The target is a NUDIX hydrolase from the Parcubacteria group, possibly just one domain of it.

Target sequence: MRIPIVNEQDNLLYFKDKSERDKRKEITRSSSLIIFNEKGEVLLAKRSKNKKNSPNVWGPSAEGSLEEGDTYESNAIKEAEEEIGIKLDNVIIGPKRRESDNYHEYFIQCFFATISSSTKFTL

Starting minibinder: MKRYRIIPVKNPDLSLLNGPTPEDVKEIIRESGAEEPGDLLDLLMALLALYAKKAGKTFEEFMEAFAEVEKFVRENFEDLDVEDLVN

Co-folded model of the target and the binder:
């Protein structure tokens, strides 16, 4: 599996196997998704206690790194299906951030979506 | 009067959040366990978007508000006072 490596302007430099990434130097791309329903509720997801970065912290409904061939938008839709089992037709683009944390360097593009309160989730 | 309600869905790692007061927001931030600005900003994005939706704010108003929150968090993360975020 290859991931995009970008510069500080979010321009693509090259693709690299994820296992070979230098987390301290190479910047990657991620999408996040925040889902609401018609009742005005926001879906939060809890990070697994087994993850090394920010375990047991509540965060966005879905989140994940882009792979080769993904756009920020297509990745957000993909992550929703993979992580919570919902298929979204479209999303609304939100804020984009450049993050540097203890685990890696990345850009993250947030998206929003609205679903029915009757929607079932699959983990 | 409840301060906020986290409504668990079938999966224990998912929750629905509805109707937090400003004090509930402060408590959620304090208990978040965020170790980096990005962790806090992920949570604040959801909370601010929820507030904006309930208050009838436009998408542009939300985007402007989040930009100000982001600037504040990045400038103050090491000594962040949650009172400043919600007041």
């Amino acid at each position: 599996m290859r991931i995009p490596i970008v510069n500080e302007q979010d321009n693509l430099l090259y693709f690299k196997d994820k296992s070979e990434r230098d987390k301290r130097k190479e910047i990657t791309r991620s999408s996040s998704l925040i889902i609401f329903n018609e009742k005005g509720e926001v879906l939060l997801a809890k990070r697994s206690k087994n993850k090394k970065n920010s375990p047991n912290v509540w965060g966005p409904s879905a989140e994940g790194s882009l792979e080769e061939g993904d756009t920020y938008e297509s990745n957000a839709i993909k992550e929703a299906e993979e992580e919570i089992g919902i298929k979204l037709d479209n999303v609304i683009i939100g804020p984009k951030r450049r993050e540097s944390d203890n685990y890696h360097e990345y850009f993250i593009q947030c998206f929003f979506a609205t679903i029915s309160s009757s929607t079932k989730f699959t983990l | 009067m409840k301060r906020y309600r986290i409504i668990p869905v079938k999966n224990p790692d998912l929750s629905l959040l509805n109707g937090p007061t400003p004090e509930d927001v402060k408590e959620i931030i304090r208990e978040s366990g965020a170790e980096e600005p990005g962790d806090l900003l992920d949570l604040l994005m959801a909370l601010l978007a929820l507030y904006a939706k309930k208050a009838g704010k436009t998408f542009e108003e939300f985007m402007e508000a989040f930009a100000e929150v982001e600037k504040f968090v990045r400038e103050n993360f090491e000594d962040l006072d949650v009172e400043d975020l919600v007041n």

Every structure and outcome we discuss is a computer prediction, and none is a laboratory measurement.

## Mutant 1: position 62

We begin with the binder's Phe62 to Leu, and computed binding goes down sharply. From the third helix, Phe62 rests against the target's Pro95 and Phe112. With leucine, the binder cannot be placed reliably, which suggests that this hydrophobic patch needs the broad aromatic ring.

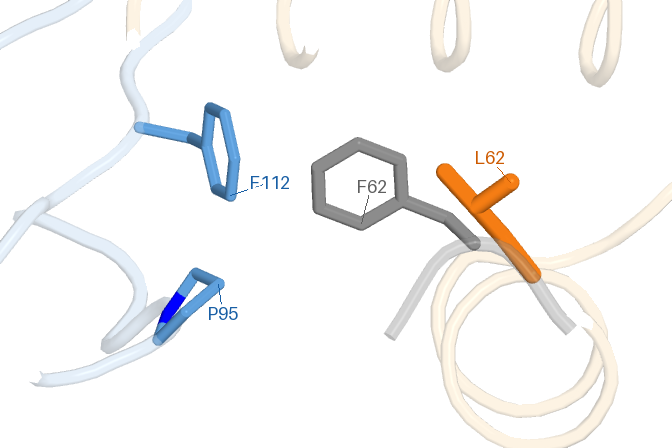
Phe62 to Leu beside the target's Pro95 and Phe112, with the old side chain gray, the new one orange and target residues blue. These views use one predicted model apiece and draw its polar contacts as dashes; the discussion ignores those that don't recur across predictions.

## Mutant 2: position 63

Met63 to Ala is predicted to diminish binding greatly. One position along the helix, methionine lies across the target's Gly94 and Pro95. Alanine probably cannot reach that surface, and no trustworthy complex emerges.

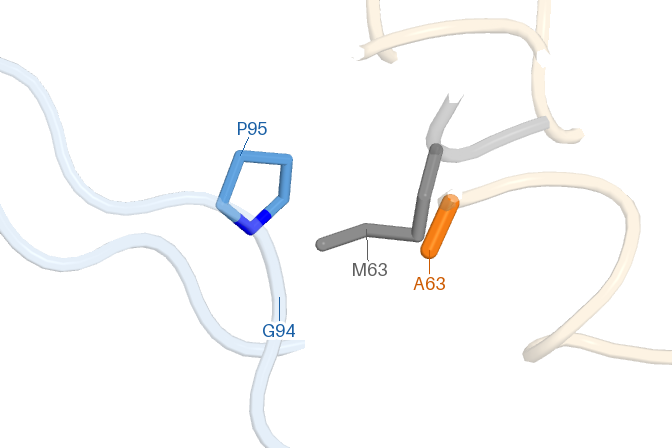
Met63 to Ala, with the target's Gly94 and Pro95.

## Mutant 3: position 15

With Ser15 to Asp, in the binder's second strand, predicted affinity is higher. Serine pairs its backbone with the target's Leu44 and touches Trp58. The binder now shifts, and aspartate pairs with the target's Lys46 instead, whose positive charge may suit it.

The binder's Leu17 and Asn18 lose their hold on the target's Val42 and Glu41, while its Ile7 and Lys10 reach the target's Phe121 and Leu123. This mutant becomes the running best.

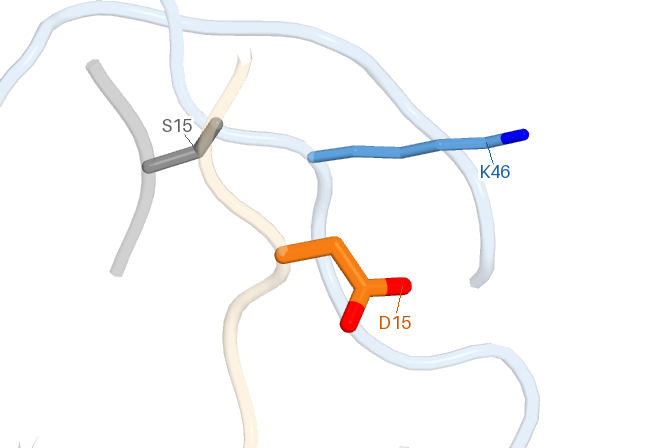
Ser15 to Asp near the target's Lys46, with the old binder laid onto the new pose.

## Mutant 4: positions 13 and 14

Next come Asp13 to Glu and Leu14 to Ile, and computed binding goes down. In the loop before the strand, Asp13 makes a backbone hydrogen bond with the target's Ser48 and a salt bridge with Lys51, while Leu14 touches the target's Arg47 and Glu83. Neither replacement keeps a stable contact, the binder moves, and its Asp15 unpairs from the target's Lys46. Even conservative mutations can apparently upset this loop, so we leave both behind.

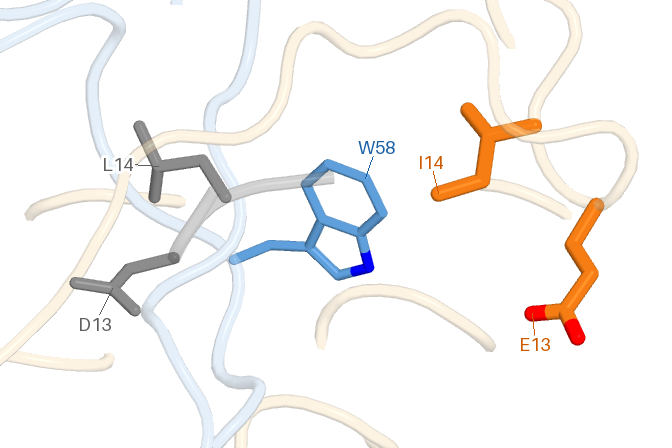
Asp13 to Glu and Leu14 to Ile, with the target's Trp58 and the old binder laid onto the new pose.

## Mutant 5: position 46

Ala46 to Tyr is predicted to be very harmful. This alanine, in the second helix, just grazes the target's Ile34, Phe36, Val42 and Leu44. That might look like room to fill, but tyrosine yields no reliable complex, probably because its ring is too large.

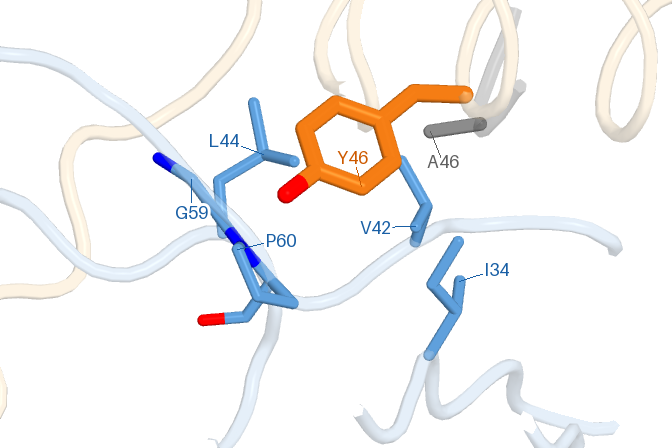
Ala46 to Tyr among the target's Ile34, Val42, Leu44, Gly59 and Pro60.

## Mutant 6: positions 14, 18 and 20

Together, Leu14 to Val, Asn18 to Glu and Pro20 to Ala are predicted to boost binding. Position 14 trades the target's Arg47 and Glu83 for Ala45. Position 18 leaves the target's Leu43, pairing with the Leu44 backbone and touching Trp58. Position 20 stays against the target's Leu44 and takes over Gly19's backbone bond to Val42.

Proline has no amide hydrogen to donate, so alanine may allow better strand pairing, though we cannot divide the credit. All three mutations enter the running best.

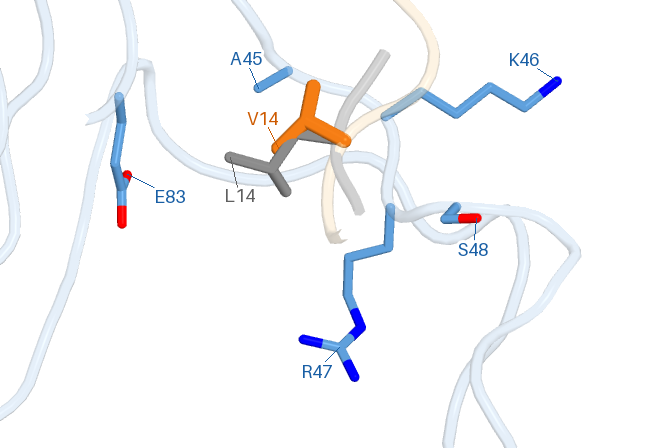
Leu14 to Val, with the target's Ala45, Lys46, Arg47, Ser48 and Glu83.

## Mutant 7: position 40

For Leu40 to Phe, in the second helix, predicted affinity is lower. Neither side chain has a lasting contact with the target. Elsewhere, the binder's Tyr4 finds the target's Ser117 and its Pro8 leaves the target's Leu123, but this does not clearly explain the result. We keep leucine.

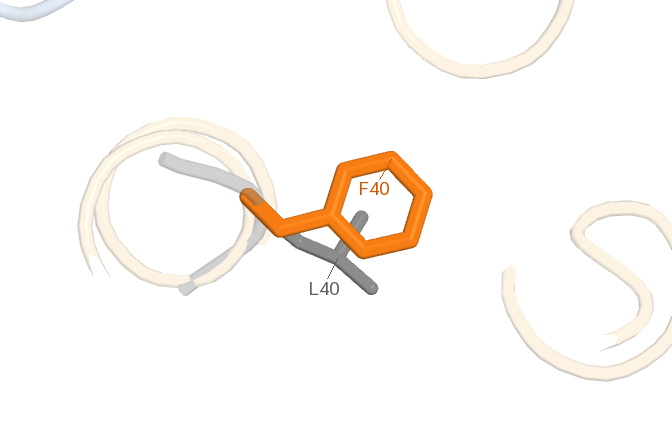
Leu40 to Phe, with no target residue near enough to draw.

## Mutant 8: position 59

Computed binding goes up with Phe59 to Leu. In the running best, this third-helix ring only skims the target's Ile92, Ile93, Gly94 and Phe112, whereas leucine settles against Ile92. The smaller side chain may fit this spot better, although the same swap is costly at position 62. We carry Leu59 forward.

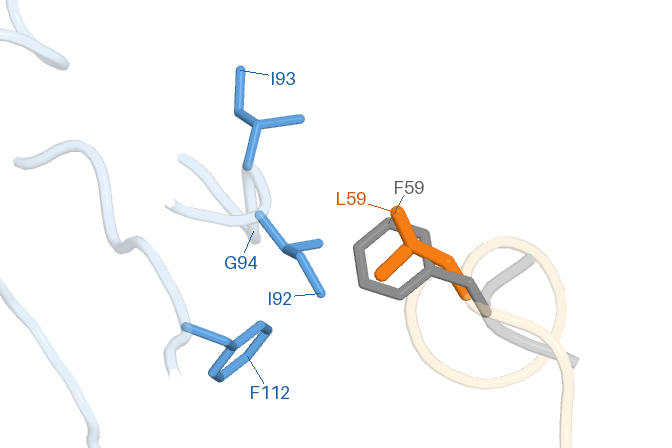
Phe59 to Leu beside the target's Ile92, Ile93, Gly94 and Phe112.

## Mutant 9: positions 13 and 19

Asp13 to Asn with Gly19 to Ile is predicted to be helpful. Asn13 keeps the backbone bond to the target's Ser48 and replaces the Lys51 salt bridge with a hydrogen bond. Where glycine offers almost no contact, Ile19 lies against the target's Glu41 and Phe121, and the binder's Arg5 gains a salt bridge to that glutamate.

The added hydrophobic surface may matter, but neither mutation is tested alone. Both join the running best.

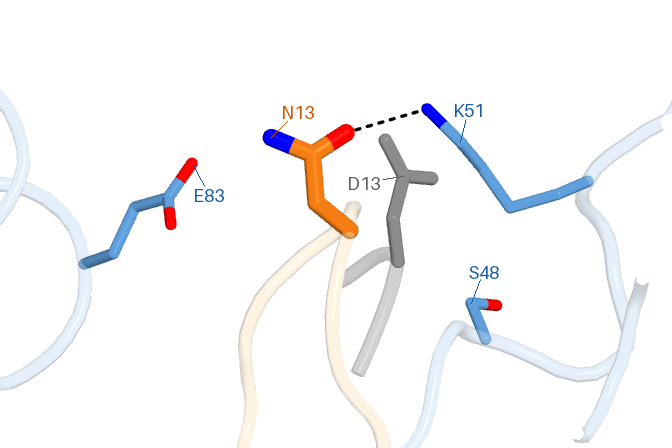
Asp13 to Asn, with the target's Ser48, Lys51 and Glu83.

## Mutant 10: position 16

Leu16 to Glu leaves predicted affinity about the same. Both strand residues pair with the backbone of the target's Lys46 and touch Lys46 and Trp58. Glutamate adds a salt bridge to the lysine, while the binder's Ile19 loses the target's Phe121. A new charge pair need not pay, perhaps because the charges must shed water. Leucine stays.

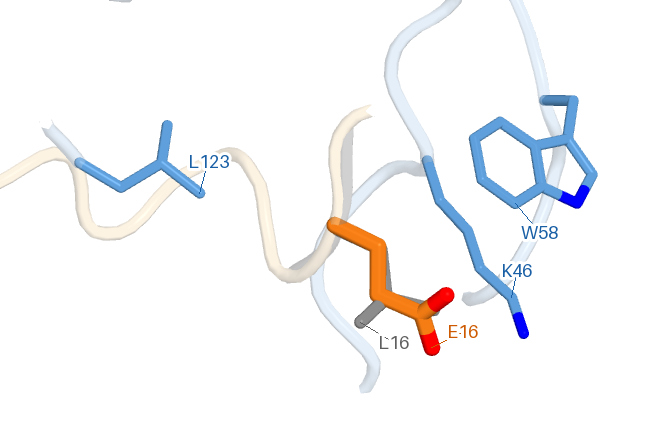
Leu16 to Glu, with the target's Lys46, Trp58 and Leu123.

## Mutant 11: positions 10 and 45

Lys10 to Asn plus Met45 to Ile is predicted to be harmless, with no real gain. Loop position 10 has no persistent contact either way. In the second helix, isoleucine meets the same target residues as methionine: Ile34, Pro95, Cys110 and Phe112. This pocket seems to accept either hydrophobic shape, and the running best stands.

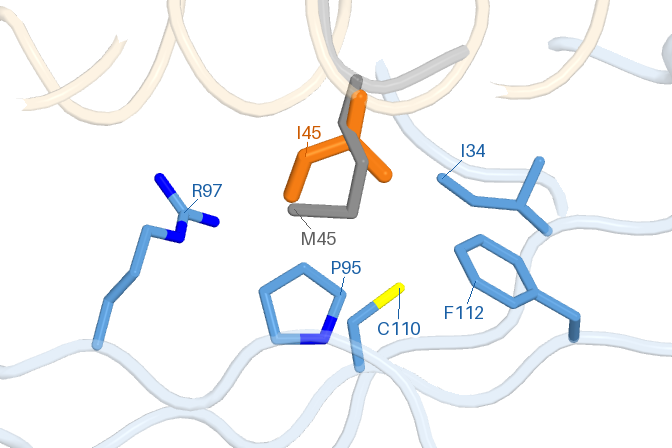
Met45 to Ile among the target's Ile34, Pro95, Arg97, Cys110 and Phe112.

## Mutant 12: positions 13, 15 and 43

Combining Asn13 to Trp, Asp15 to Ala and Leu43 to Ser is predicted to diminish binding. Positions 13 and 15 keep their backbone pairing but give up hydrogen bonds to the target's Lys51 and Lys49, respectively, though tryptophan does lie against Asn50 and Lys51. In the second helix, serine retains little of leucine's contact with the target's Trp58. Any of these losses could be responsible, and we adopt none of the mutations.

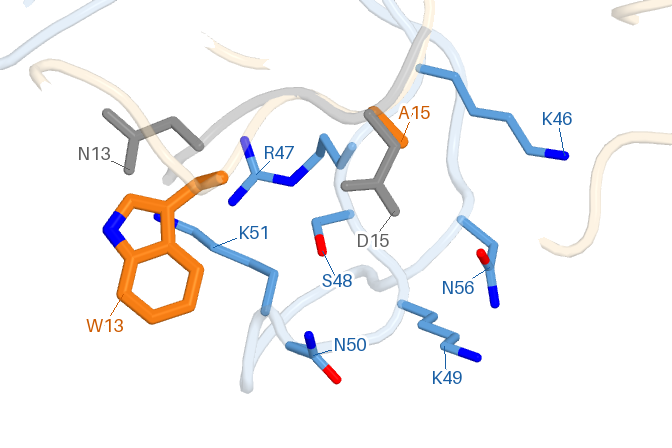
Asn13 to Trp and Asp15 to Ala along the target's Lys46 to Lys51, with Asn56.

## Mutant 13: position 70

With Glu70 to Trp, predicted affinity is much lower. The glutamate, in the third helix, sits against the target's Arg97. Tryptophan removes a negative charge beside that arginine and adds bulk, and either could explain why no dependable placement remains.

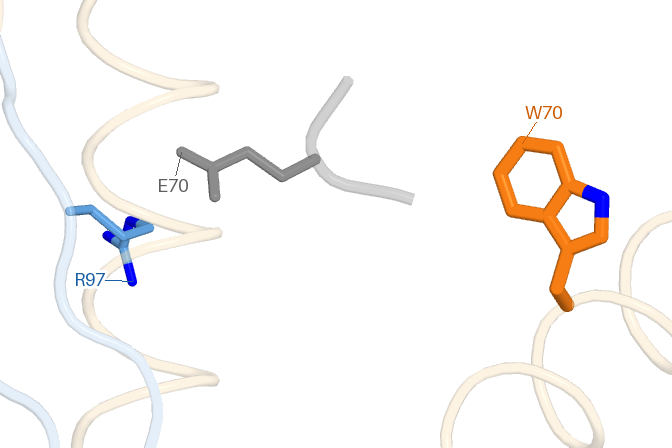
Glu70 to Trp near the target's Arg97, with the mutant laid onto the earlier design's pose.

## Mutant 14: position 38

Computed binding hardly moves for Gly38 to Lys. Early in the second helix, glycine makes a backbone hydrogen bond to the target's Arg97. Lysine loses it and touches the target's Glu99 instead, apparently an even trade. We keep glycine.

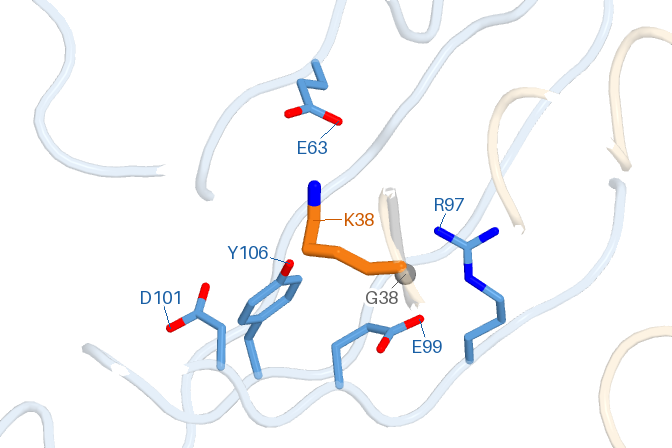
Gly38 to Lys, with the target's Glu63, Arg97, Glu99, Asp101 and Tyr106.

## Mutant 15: positions 20 and 53

Ala20 to Pro with Lys53 to Gly is predicted to be harmful. Proline loses alanine's backbone bond to the target's Val42 and its contact with Leu44, consistent with the missing amide hydrogen. Glycine removes lysine's contact with the target's Phe36 and may also loosen the second helix. Both could contribute, and neither is kept.

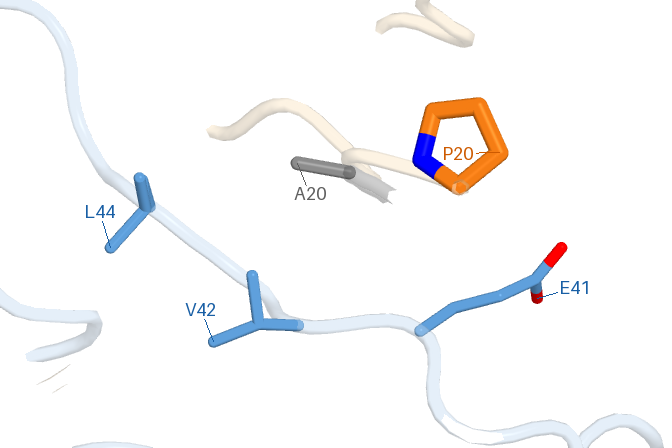
Ala20 to Pro beside the target's Glu41, Val42 and Leu44.

## Mutant 16: positions 15, 18 and 20

Now we take Asp15 to Gly, Glu18 to Asn and Ala20 to Pro, and computed binding goes down steeply. The strand slips back toward its starting alignment. Position 15 pairs with the target's Leu44 instead of Lys46, position 18 leaves Leu44 and Trp58 for Glu41, and position 20 lets go of Val42 and Leu44. Together, these positions appear to set how the strands line up.

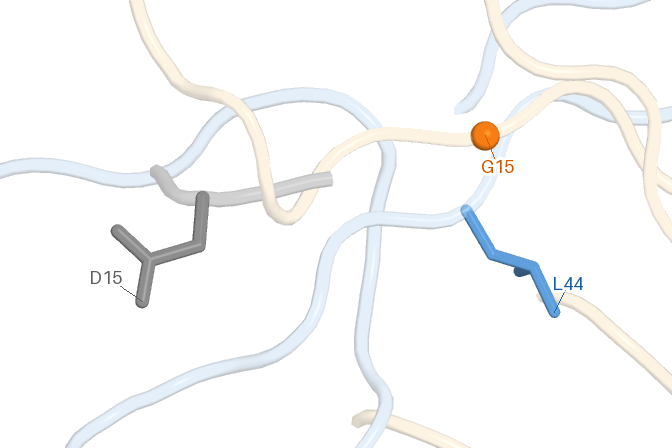
Asp15 to Gly near the target's Leu44, with the old binder laid onto the new pose.

## Mutant 17: positions 15, 20 and 70

Predicted affinity is far lower for Asp15 to Ser, Ala20 to Pro and Glu70 to Asp. The original residues engage the target's Lys46, Val42 and Arg97, respectively, but the mutant gives no credible complex to inspect. Disturbing both ends of the strand and a helix together may be too much, and we cannot single out one mutation.

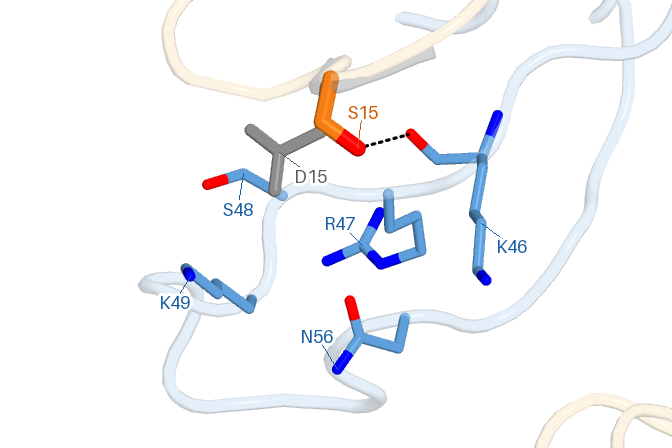
Asp15 to Ser, with the target's Lys46, Arg47, Ser48, Lys49 and Asn56.

## Mutant 18: positions 18 and 70

Glu18 to Asn with Glu70 to Thr is predicted to diminish binding. Asn18 preserves the backbone bond to the target's Leu44 and the contact with Trp58, but the shorter, neutral Thr70 scarcely reaches the target's Arg97. That points toward position 70, although the binder's Arg5 and Leu59 also lose contacts and neither mutation is isolated. The running best is unchanged.

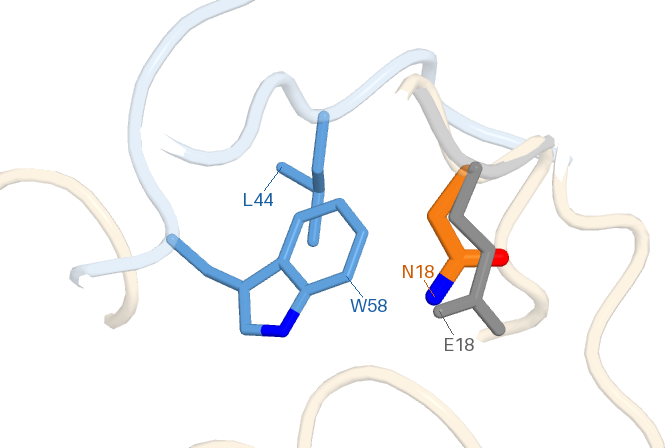
Glu18 to Asn beside the target's Leu44 and Trp58.

## What the target wants

The overall best is mutant 9, with much higher predicted affinity than the start and a confidently modelled interface. It carries Asp13 to Asn, Leu14 to Val, Ser15 to Asp, Asn18 to Glu, Gly19 to Ile, Pro20 to Ala and Phe59 to Leu.

Final sequence: MKRYRIIPVKNPNVDLLEIATPEDVKEIIRESGAEEPGDLLDLLMALLALYAKKAGKTLEEFMEAFAEVEKFVRENFEDLDVEDLVN

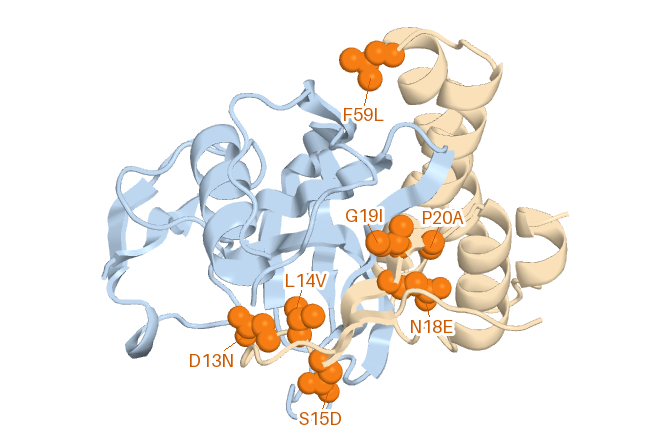
The whole final complex, with the target pale blue, the binder pale orange and side chains that differ from the start as orange spheres.

The predictions favor a binder that pairs its backbone along the target's Val42, Leu44, Lys46 and Ser48. They favor Asp at binder position 15 and, from combined mutations, a short polar residue at 13, a hydrophobic one at 19 and alanine at 20. Position 16 accepts Leu or Glu.

On the helices, they favor covering the target's Ile34, Ile92, Pro95 and Phe112 with well-sized hydrophobic side chains: Met or Ile at binder position 45, a small residue at 46, Leu at 59, Phe at 62 and Met at 63. Beside the target's Arg97, the long, acidic Glu70 fares best.

They advise against bulk at 46 or 70, smaller side chains at 62 or 63, and probably proline at 20, along with combinations that pull the strand out of alignment.